Shaping a helical minibinder against a GreA/GreB elongation factor

A surface that mixes exposed hydrocarbon with charges and bare backbone poses a chemical problem: a binder must cover the greasy parts without burying a polar group that then has no partner. Here that surface belongs to a GreA/GreB family elongation factor from Paraburkholderia, and the binder has 67 residues.

Target sequence: MKKKKICYLTELEVARLTKFAAEPALAHQRQPLLDELLEHAAIVDAHEIARNVVTIGSQVVLLDEQTGESMTWTVVYPPQADVAHGRLNVFSPAGHALLGAKRGEHIHFTTPGGVQKAMKVDKILYQPEAANDTAS

Starting binder: SKVREMYKKAIKELLKMNISLEEMIERLKQAFEEFKKENPVTEADEFEFQEGILELIFLDPEKKKKQ

Co-folded model of the target and the binder:
Amino acid sequence: MKKKKICYLTELEVARLTKFAAEPALAHQRQPLLDELLEHAAIVDAHEIARNVVTIGSQVVLLDEQTGESMTWTVVYPPQADVAHGRLNVFSPAGHALLGAKRGEHIHFTTPGGVQKAMKVDKILYQPEAANDTAS
Amino acid sequence: SKVREMYKKAIKELLKMNISLEEMIERLKQAFEEFKKENPVTEADEFEFQEGILELIFLDPEKKKKQ
């Protein structure tokens, strides 16, 4: 298994992720993802989170360097998910892979159609912590 | 799941129609609304449908033609 980098989370984010991971119909798929995330988590205040890290609420540009494909996503909690409008569920394979990644890093995930993708976190267009938006 | 079967079938047909991604997404949403009229859906089903939209985005023929 790959060594996971530290994921910086606030107490509020941990509480929300825990709540959504516990939904009975979805817990079997979400709880392992949350456990993996928390295994390497550091609980910090929002102002301590580095500006180059993808967080919940961050809007990012992903680039597939092999195809030139570029996509813009905002990582959100499940109730706000709306792929057609660029809001990516944090528990989806792509969303889970993106959370905690740094600008310039490559993330890896399997598309819903079964294709493995490696995409670069090319830009972070918005990060709530850098914008001092603690409500996120 | 029934939702996954529905959107997989719909995506296959939409890709044959040579229409824009925006139009394909709208038609897929309409297909899901029709599906819901006869099939109770759960939060898990809603999640699964969102994955269907994401699959369609990754399969967009316009992007693949430019490759």

All structures and outcomes here are computed, and none is measured. Each round is compared with the working design, the best one so far.

At the start, the binder's third helix forms most of the interface. Its Glu43 and Ala44 lie against the target's Leu26, and Phe47, Gln50, Ile53, Leu54 and Phe58 continue along the site. At the far end, binder Lys63 pairs with target Glu69.

In round 1, E43R makes for a much worse predicted binder. Binder Glu43 rests on target Leu26 and forms a salt bridge with Arg30, despite sitting near the like-charged Glu23. Arginine could suit Glu23, but it would face another positive charge at Arg30. That repulsion is a plausible cause, although the variant has no reliable pose to inspect. Glu43 stays.

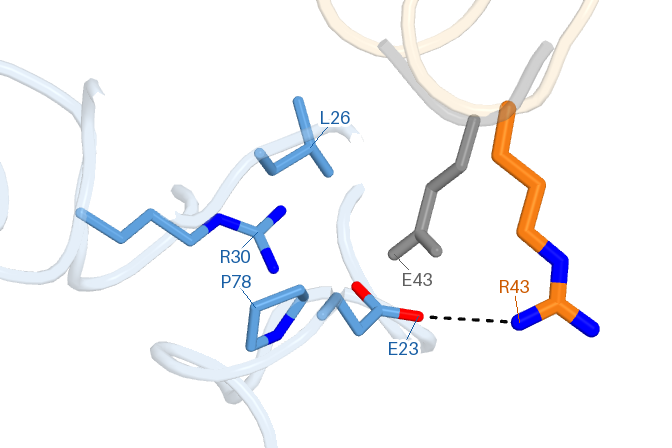
E43R beside target Glu23, Leu26 and Arg30, with the old side chain gray, the new one orange and target residues blue. Throughout, dashed lines are the polar contacts of just the one model drawn; the description keeps to bonds found in a majority of the models.

Round 2 flags F47S + F58M as a predicted affinity loss. The binder's Phe47 ring lies on target Asn89 and Ser92, whereas serine only grazes Arg30 and Asn89. Met58 keeps the phenylalanine's contacts with target Met71, Phe109 and Thr111 but loses Lys117. Binder Ile53 also picks up target Ala84. Reduced packing is a likely cost, though the pair does not reveal which substitution is responsible. Neither is kept.

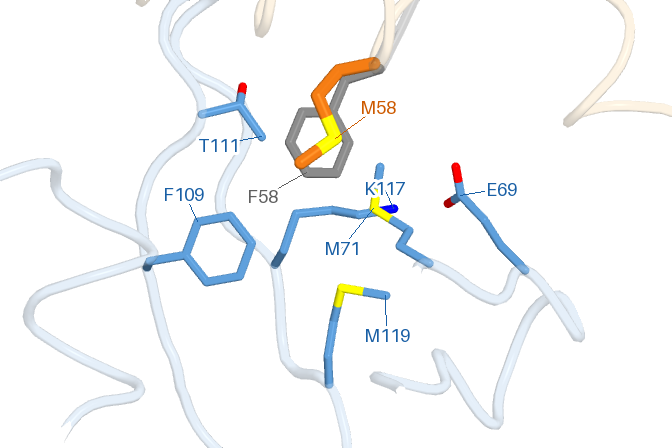
F58M among target Met71, Phe109, Thr111 and Lys117.

Introducing E51V in round 3 sharply lowers predicted affinity. Binder Glu51 packs against Pro112 in a target loop, so a hydrophobic replacement might seem natural. Valine, however, is shorter, branches next to the backbone and favors helices less. No dependable pose emerges to test these explanations, and Glu51 remains.

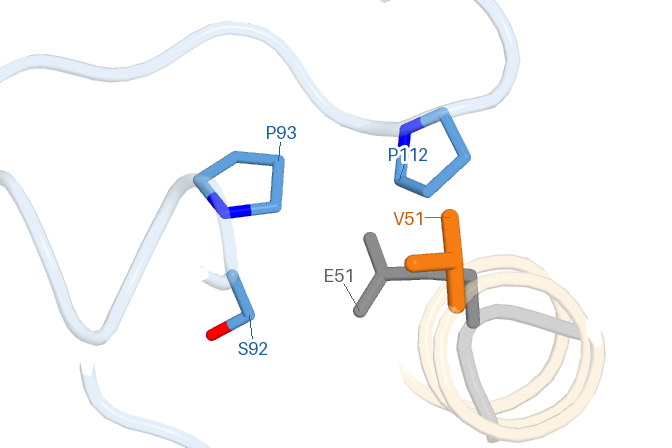
E51V near target Ser92, Pro93 and Pro112.

Round 4 tries I53H, and the modelled binder is far worse. Binder Ile53 meets Val83 in another target loop, hydrocarbon against hydrocarbon. A flat, polar imidazole probably fits that spot poorly, but the variant cannot be placed with confidence and is dropped.

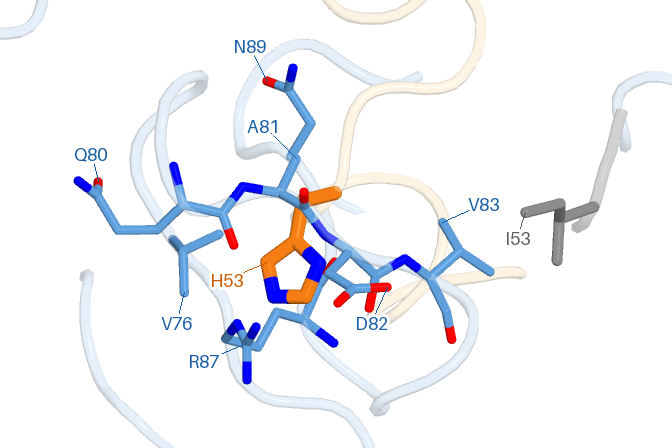
I53H laid onto the earlier design's pose, near target Asp82, Val83 and Asn89.

For K29E + I53F in round 5, the prediction is a large affinity loss. Position 29, on the binder's second helix, only brushes target Ala84 and His85 with either charge. Phe53 keeps Val83 and adds Ala84, while binder Leu54 gains target Leu88 and binder Ile57 gains target Trp73. These added contacts do not explain the decline, and both substitutions are discarded.

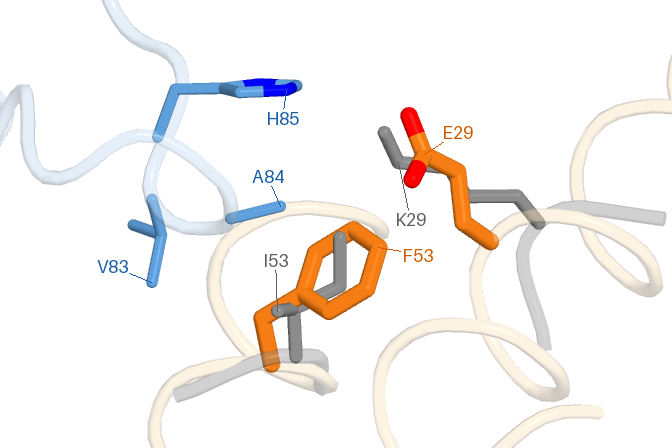
I53F and K29E with target Val83, Ala84 and His85.

Introducing K8E in round 6 raises predicted affinity. Lys8, on the binder's first helix, barely reaches target Pro112 and Gly113, and Glu8 has no lasting target contact. The gain appears one turn away, where binder Arg4 now hydrogen-bonds to the backbone of target Pro112. Removing a neighboring positive charge may help the arginine settle there. K8E enters the working design.

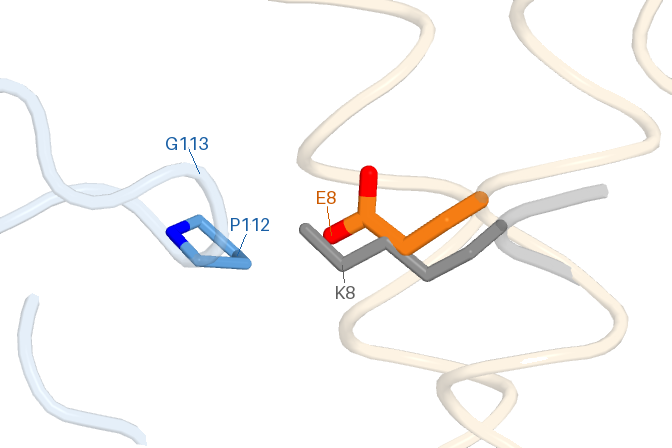
K8E near target Pro112 and Gly113.

In round 7, F47A gives a far weaker binder in the model. The ring of binder Phe47 covers target Asn89, Phe91 and Ser92 in the working design, while alanine merely skims Arg30. Binder Glu43 also loses its packing on target Leu26. As with serine earlier, a small side chain seems unable to span this patch. Phe47 is retained.

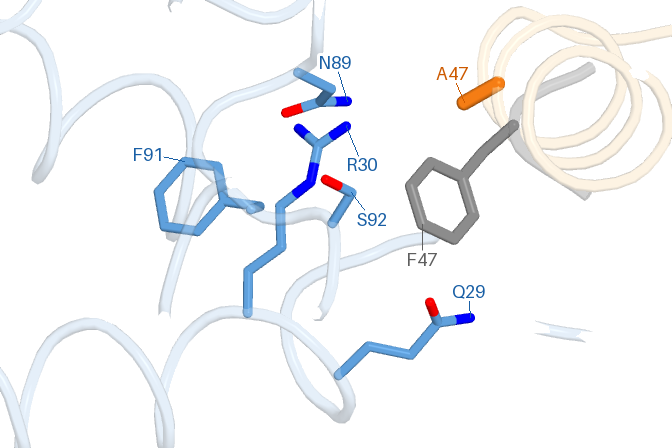
F47A with target Arg30, Asn89, Phe91 and Ser92.

Round 8 marks R4K + E43Q as a large predicted loss. Binder Lys4 keeps the positive charge but gives up the hydrogen bond to target Pro112. Binder Gln43 removes the like-charge pairing with target Glu23, yet its packing on Leu26 fades to a light touch. Either loss could matter, and the working design takes neither substitution.

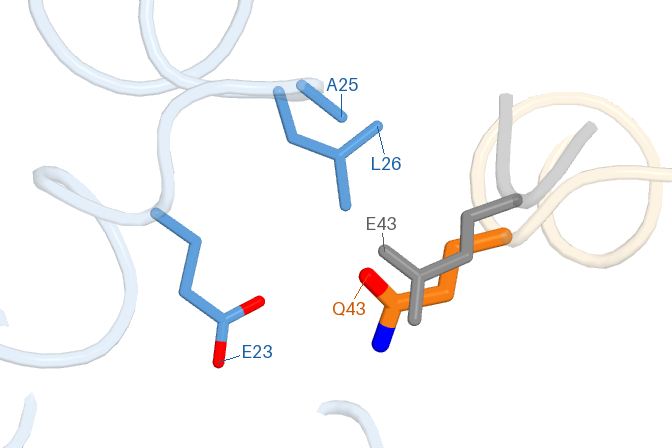
E43Q beside target Glu23, Ala25 and Leu26.

Introducing I53D + F58H in round 9 greatly reduces computed affinity and leaves no trustworthy pose. Both replace hydrophobic binder side chains with polar ones, at the contact with target Val83 and at the patch around Met71, Phe109 and Thr111. Stripping water from such groups without supplying partners is costly, which may explain the result. The pair is set aside.

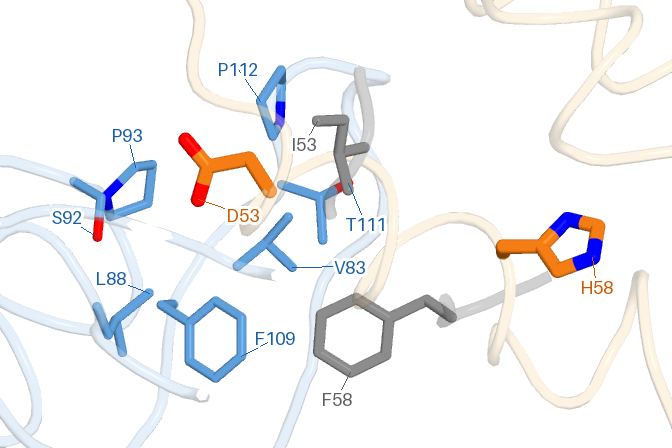
F58H and I53D with target Val83, Phe109, Thr111 and Pro112.

In round 10, P61I makes for a better predicted binder. Pro61, late in the binder's third helix, has no consistent target contact. Isoleucine packs against Glu69 on a target strand, and binder Lys65 now rests on target Thr67. Even a glutamate offers methylene groups to pack on, and replacing proline restores a backbone NH that may steady the helix. P61I joins K8E in the working design.

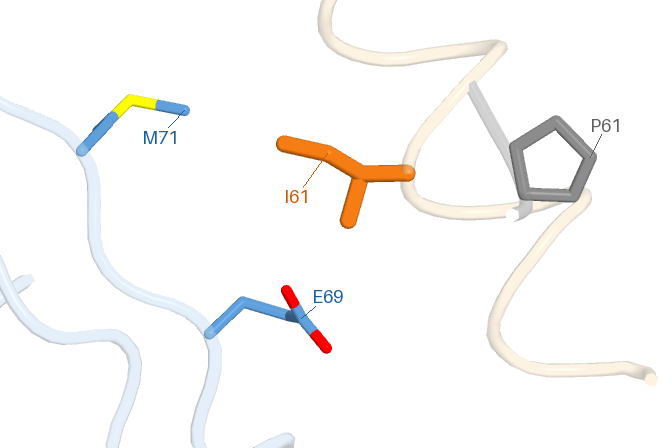
P61I next to target Glu69 and Met71.

Round 11 registers R4K + L54I as roughly neutral for predicted affinity. Binder Lys4 again lacks the bond to target Pro112. Binder Ile54 keeps leucine's contacts with Val83 and Pro112 but loses Trp73. New packing of binder Phe47 on target Phe91, and of binder Gln50 on target Val83, may compensate. Since R4K is tolerated here, E43Q becomes the likelier cause of the loss in round 8, although the backgrounds differ. The working design is unchanged.

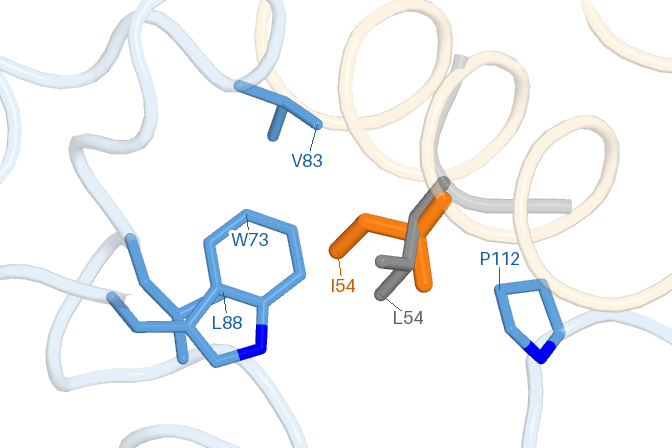
L54I among target Trp73, Val83, Leu88 and Pro112.

Introducing A44F + E55S in round 12 lowers predicted affinity. Binder Phe44 keeps alanine's contact with target Leu26 and adds Gln29, while binder Ser55 holds target Pro112 but loses glutamate's reach to Gly113. Binder Phe47 also gains target Gln29, and Gln50 packs on Val83. The contacts give no clear reason for the decline, and the pair is left out.

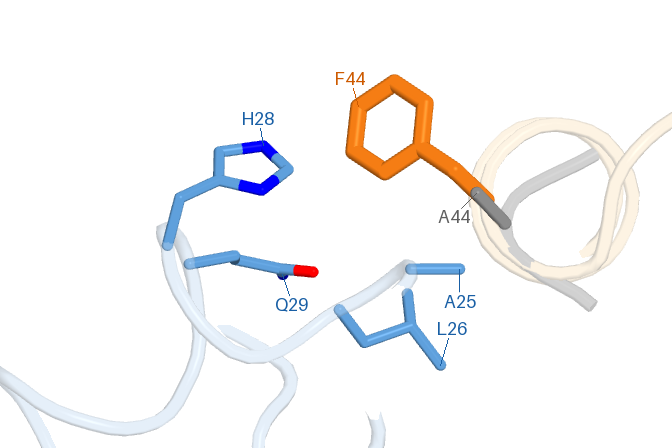
A44F near target Ala25, Leu26, His28 and Gln29.

In round 13, E51T yields a much poorer modelled binder, with no credible pose. Threonine is polar, so polarity alone does not replace binder Glu51 against target Pro112. Like valine, it is short, β-branched and uncharged, which suggests that glutamate's length, charge or helix preference matters. Glu51 stays.

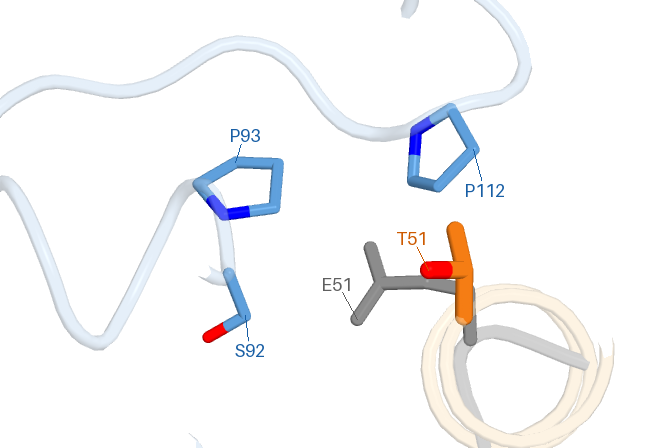
E51T near target Ser92, Pro93 and Pro112.

Round 14 flags Q50A for a steep drop in predicted affinity. Binder Gln50 hydrogen-bonds to the backbone of target Val83. Alanine cannot make that bond and hardly touches the valine, and binder Glu55 also slips off target Gly113. A long amide seems well suited to reaching this loop's backbone, and Gln50 is kept.

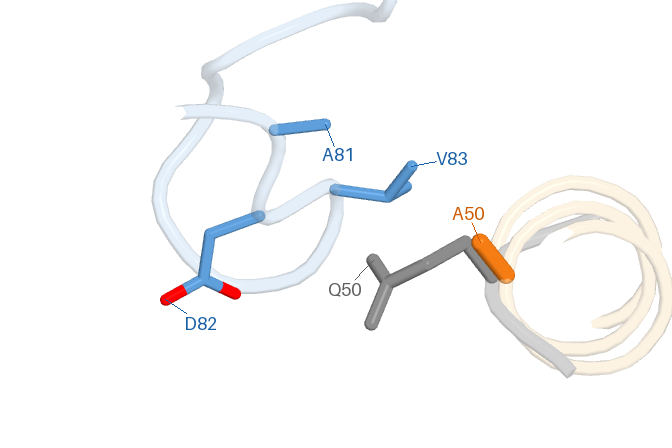
Q50A beside target Ala81, Asp82 and Val83.

Introducing A44E + F58L in round 15 improves predicted affinity. Binder Glu44 still packs on target Leu26. Binder Leu58 keeps Met71 and Thr111 while giving up Phe109 and Lys117. Elsewhere, binder Gln50 packs on target Val83 and Ile53 gains Ala84, though Glu55 loses Gly113. A smaller hydrophobe may let the helix seat differently, and the new acid may suit the neighborhood of target Arg30, but neither substitution can be credited alone. Both enter the working design.

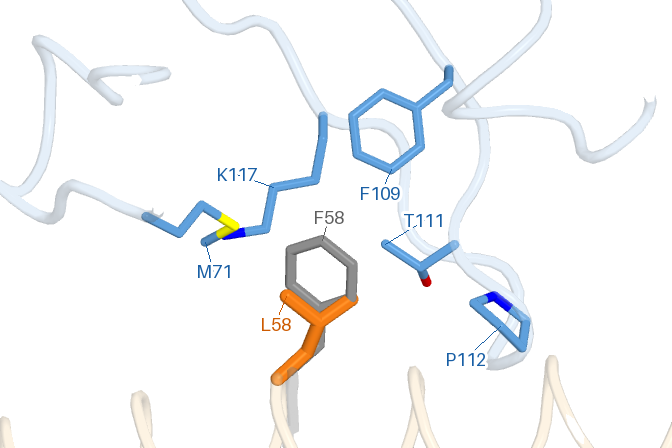
F58L with target Met71, Phe109, Thr111 and Lys117.

In round 16, Q50N makes for a far worse predicted binder. Binder Asn50 preserves both the hydrogen bond and the packing with target Val83. Farther along, however, binder Leu54 and Glu55 lose target Pro112, and Leu58 loses Thr111. New packing by binder Arg4 on Pro112, and by Glu55 on Gly113 and Val115, evidently does not make up for this. With an amide one methylene shorter, the helix may have to shift to keep the bond. Gln50 remains.

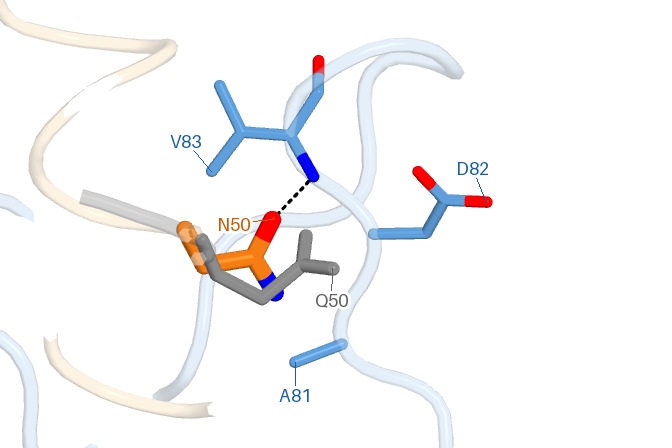
Q50N beside target Ala81, Asp82 and Val83.

The best design overall is the one from round 15, carrying K8E + A44E + F58L + P61I. It is predicted to bind far better than the start, and its interface is modelled with confidence.

Final binder: SKVREMYEKAIKELLKMNISLEEMIERLKQAFEEFKKENPVTEEDEFEFQEGILELILLDIEKKKKQ

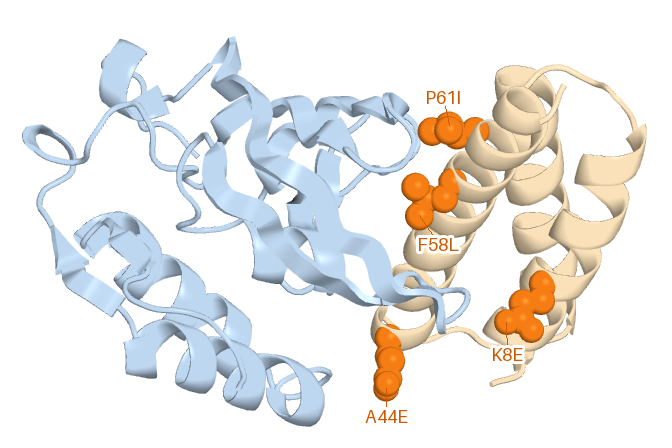
The whole final complex, with the target pale blue, the binder pale orange and the side chains that differ from the start as orange spheres.

For this target, the predictions favor a helix with well-fitted hydrophobes and long polar side chains. On the binder, they favor Glu43 beside target Leu26 and Arg30, a large ring at 47 over Asn89 and Ser92, glutamine at 50 for the Val83 backbone, and Glu51 against Pro112. Aliphatic residues suit the rest of the face: Ile53 on Val83 and Ala84, Leu54 on Trp73, Val83 and Pro112, Leu58 on Met71 and Thr111, and Ile61 on Glu69 and Met71. Glu8 appears to help indirectly, while the support for Glu44 and Leu58 applies only to the pair.

The predictions disfavor arginine at binder position 43, small residues at 47, shorter ones at 50, β-branched ones at 51, and polar or aromatic ones at 53, though some of that evidence comes from paired substitutions. Across the site, they reward a helix that fits along its whole length more reliably than they reward added contacts.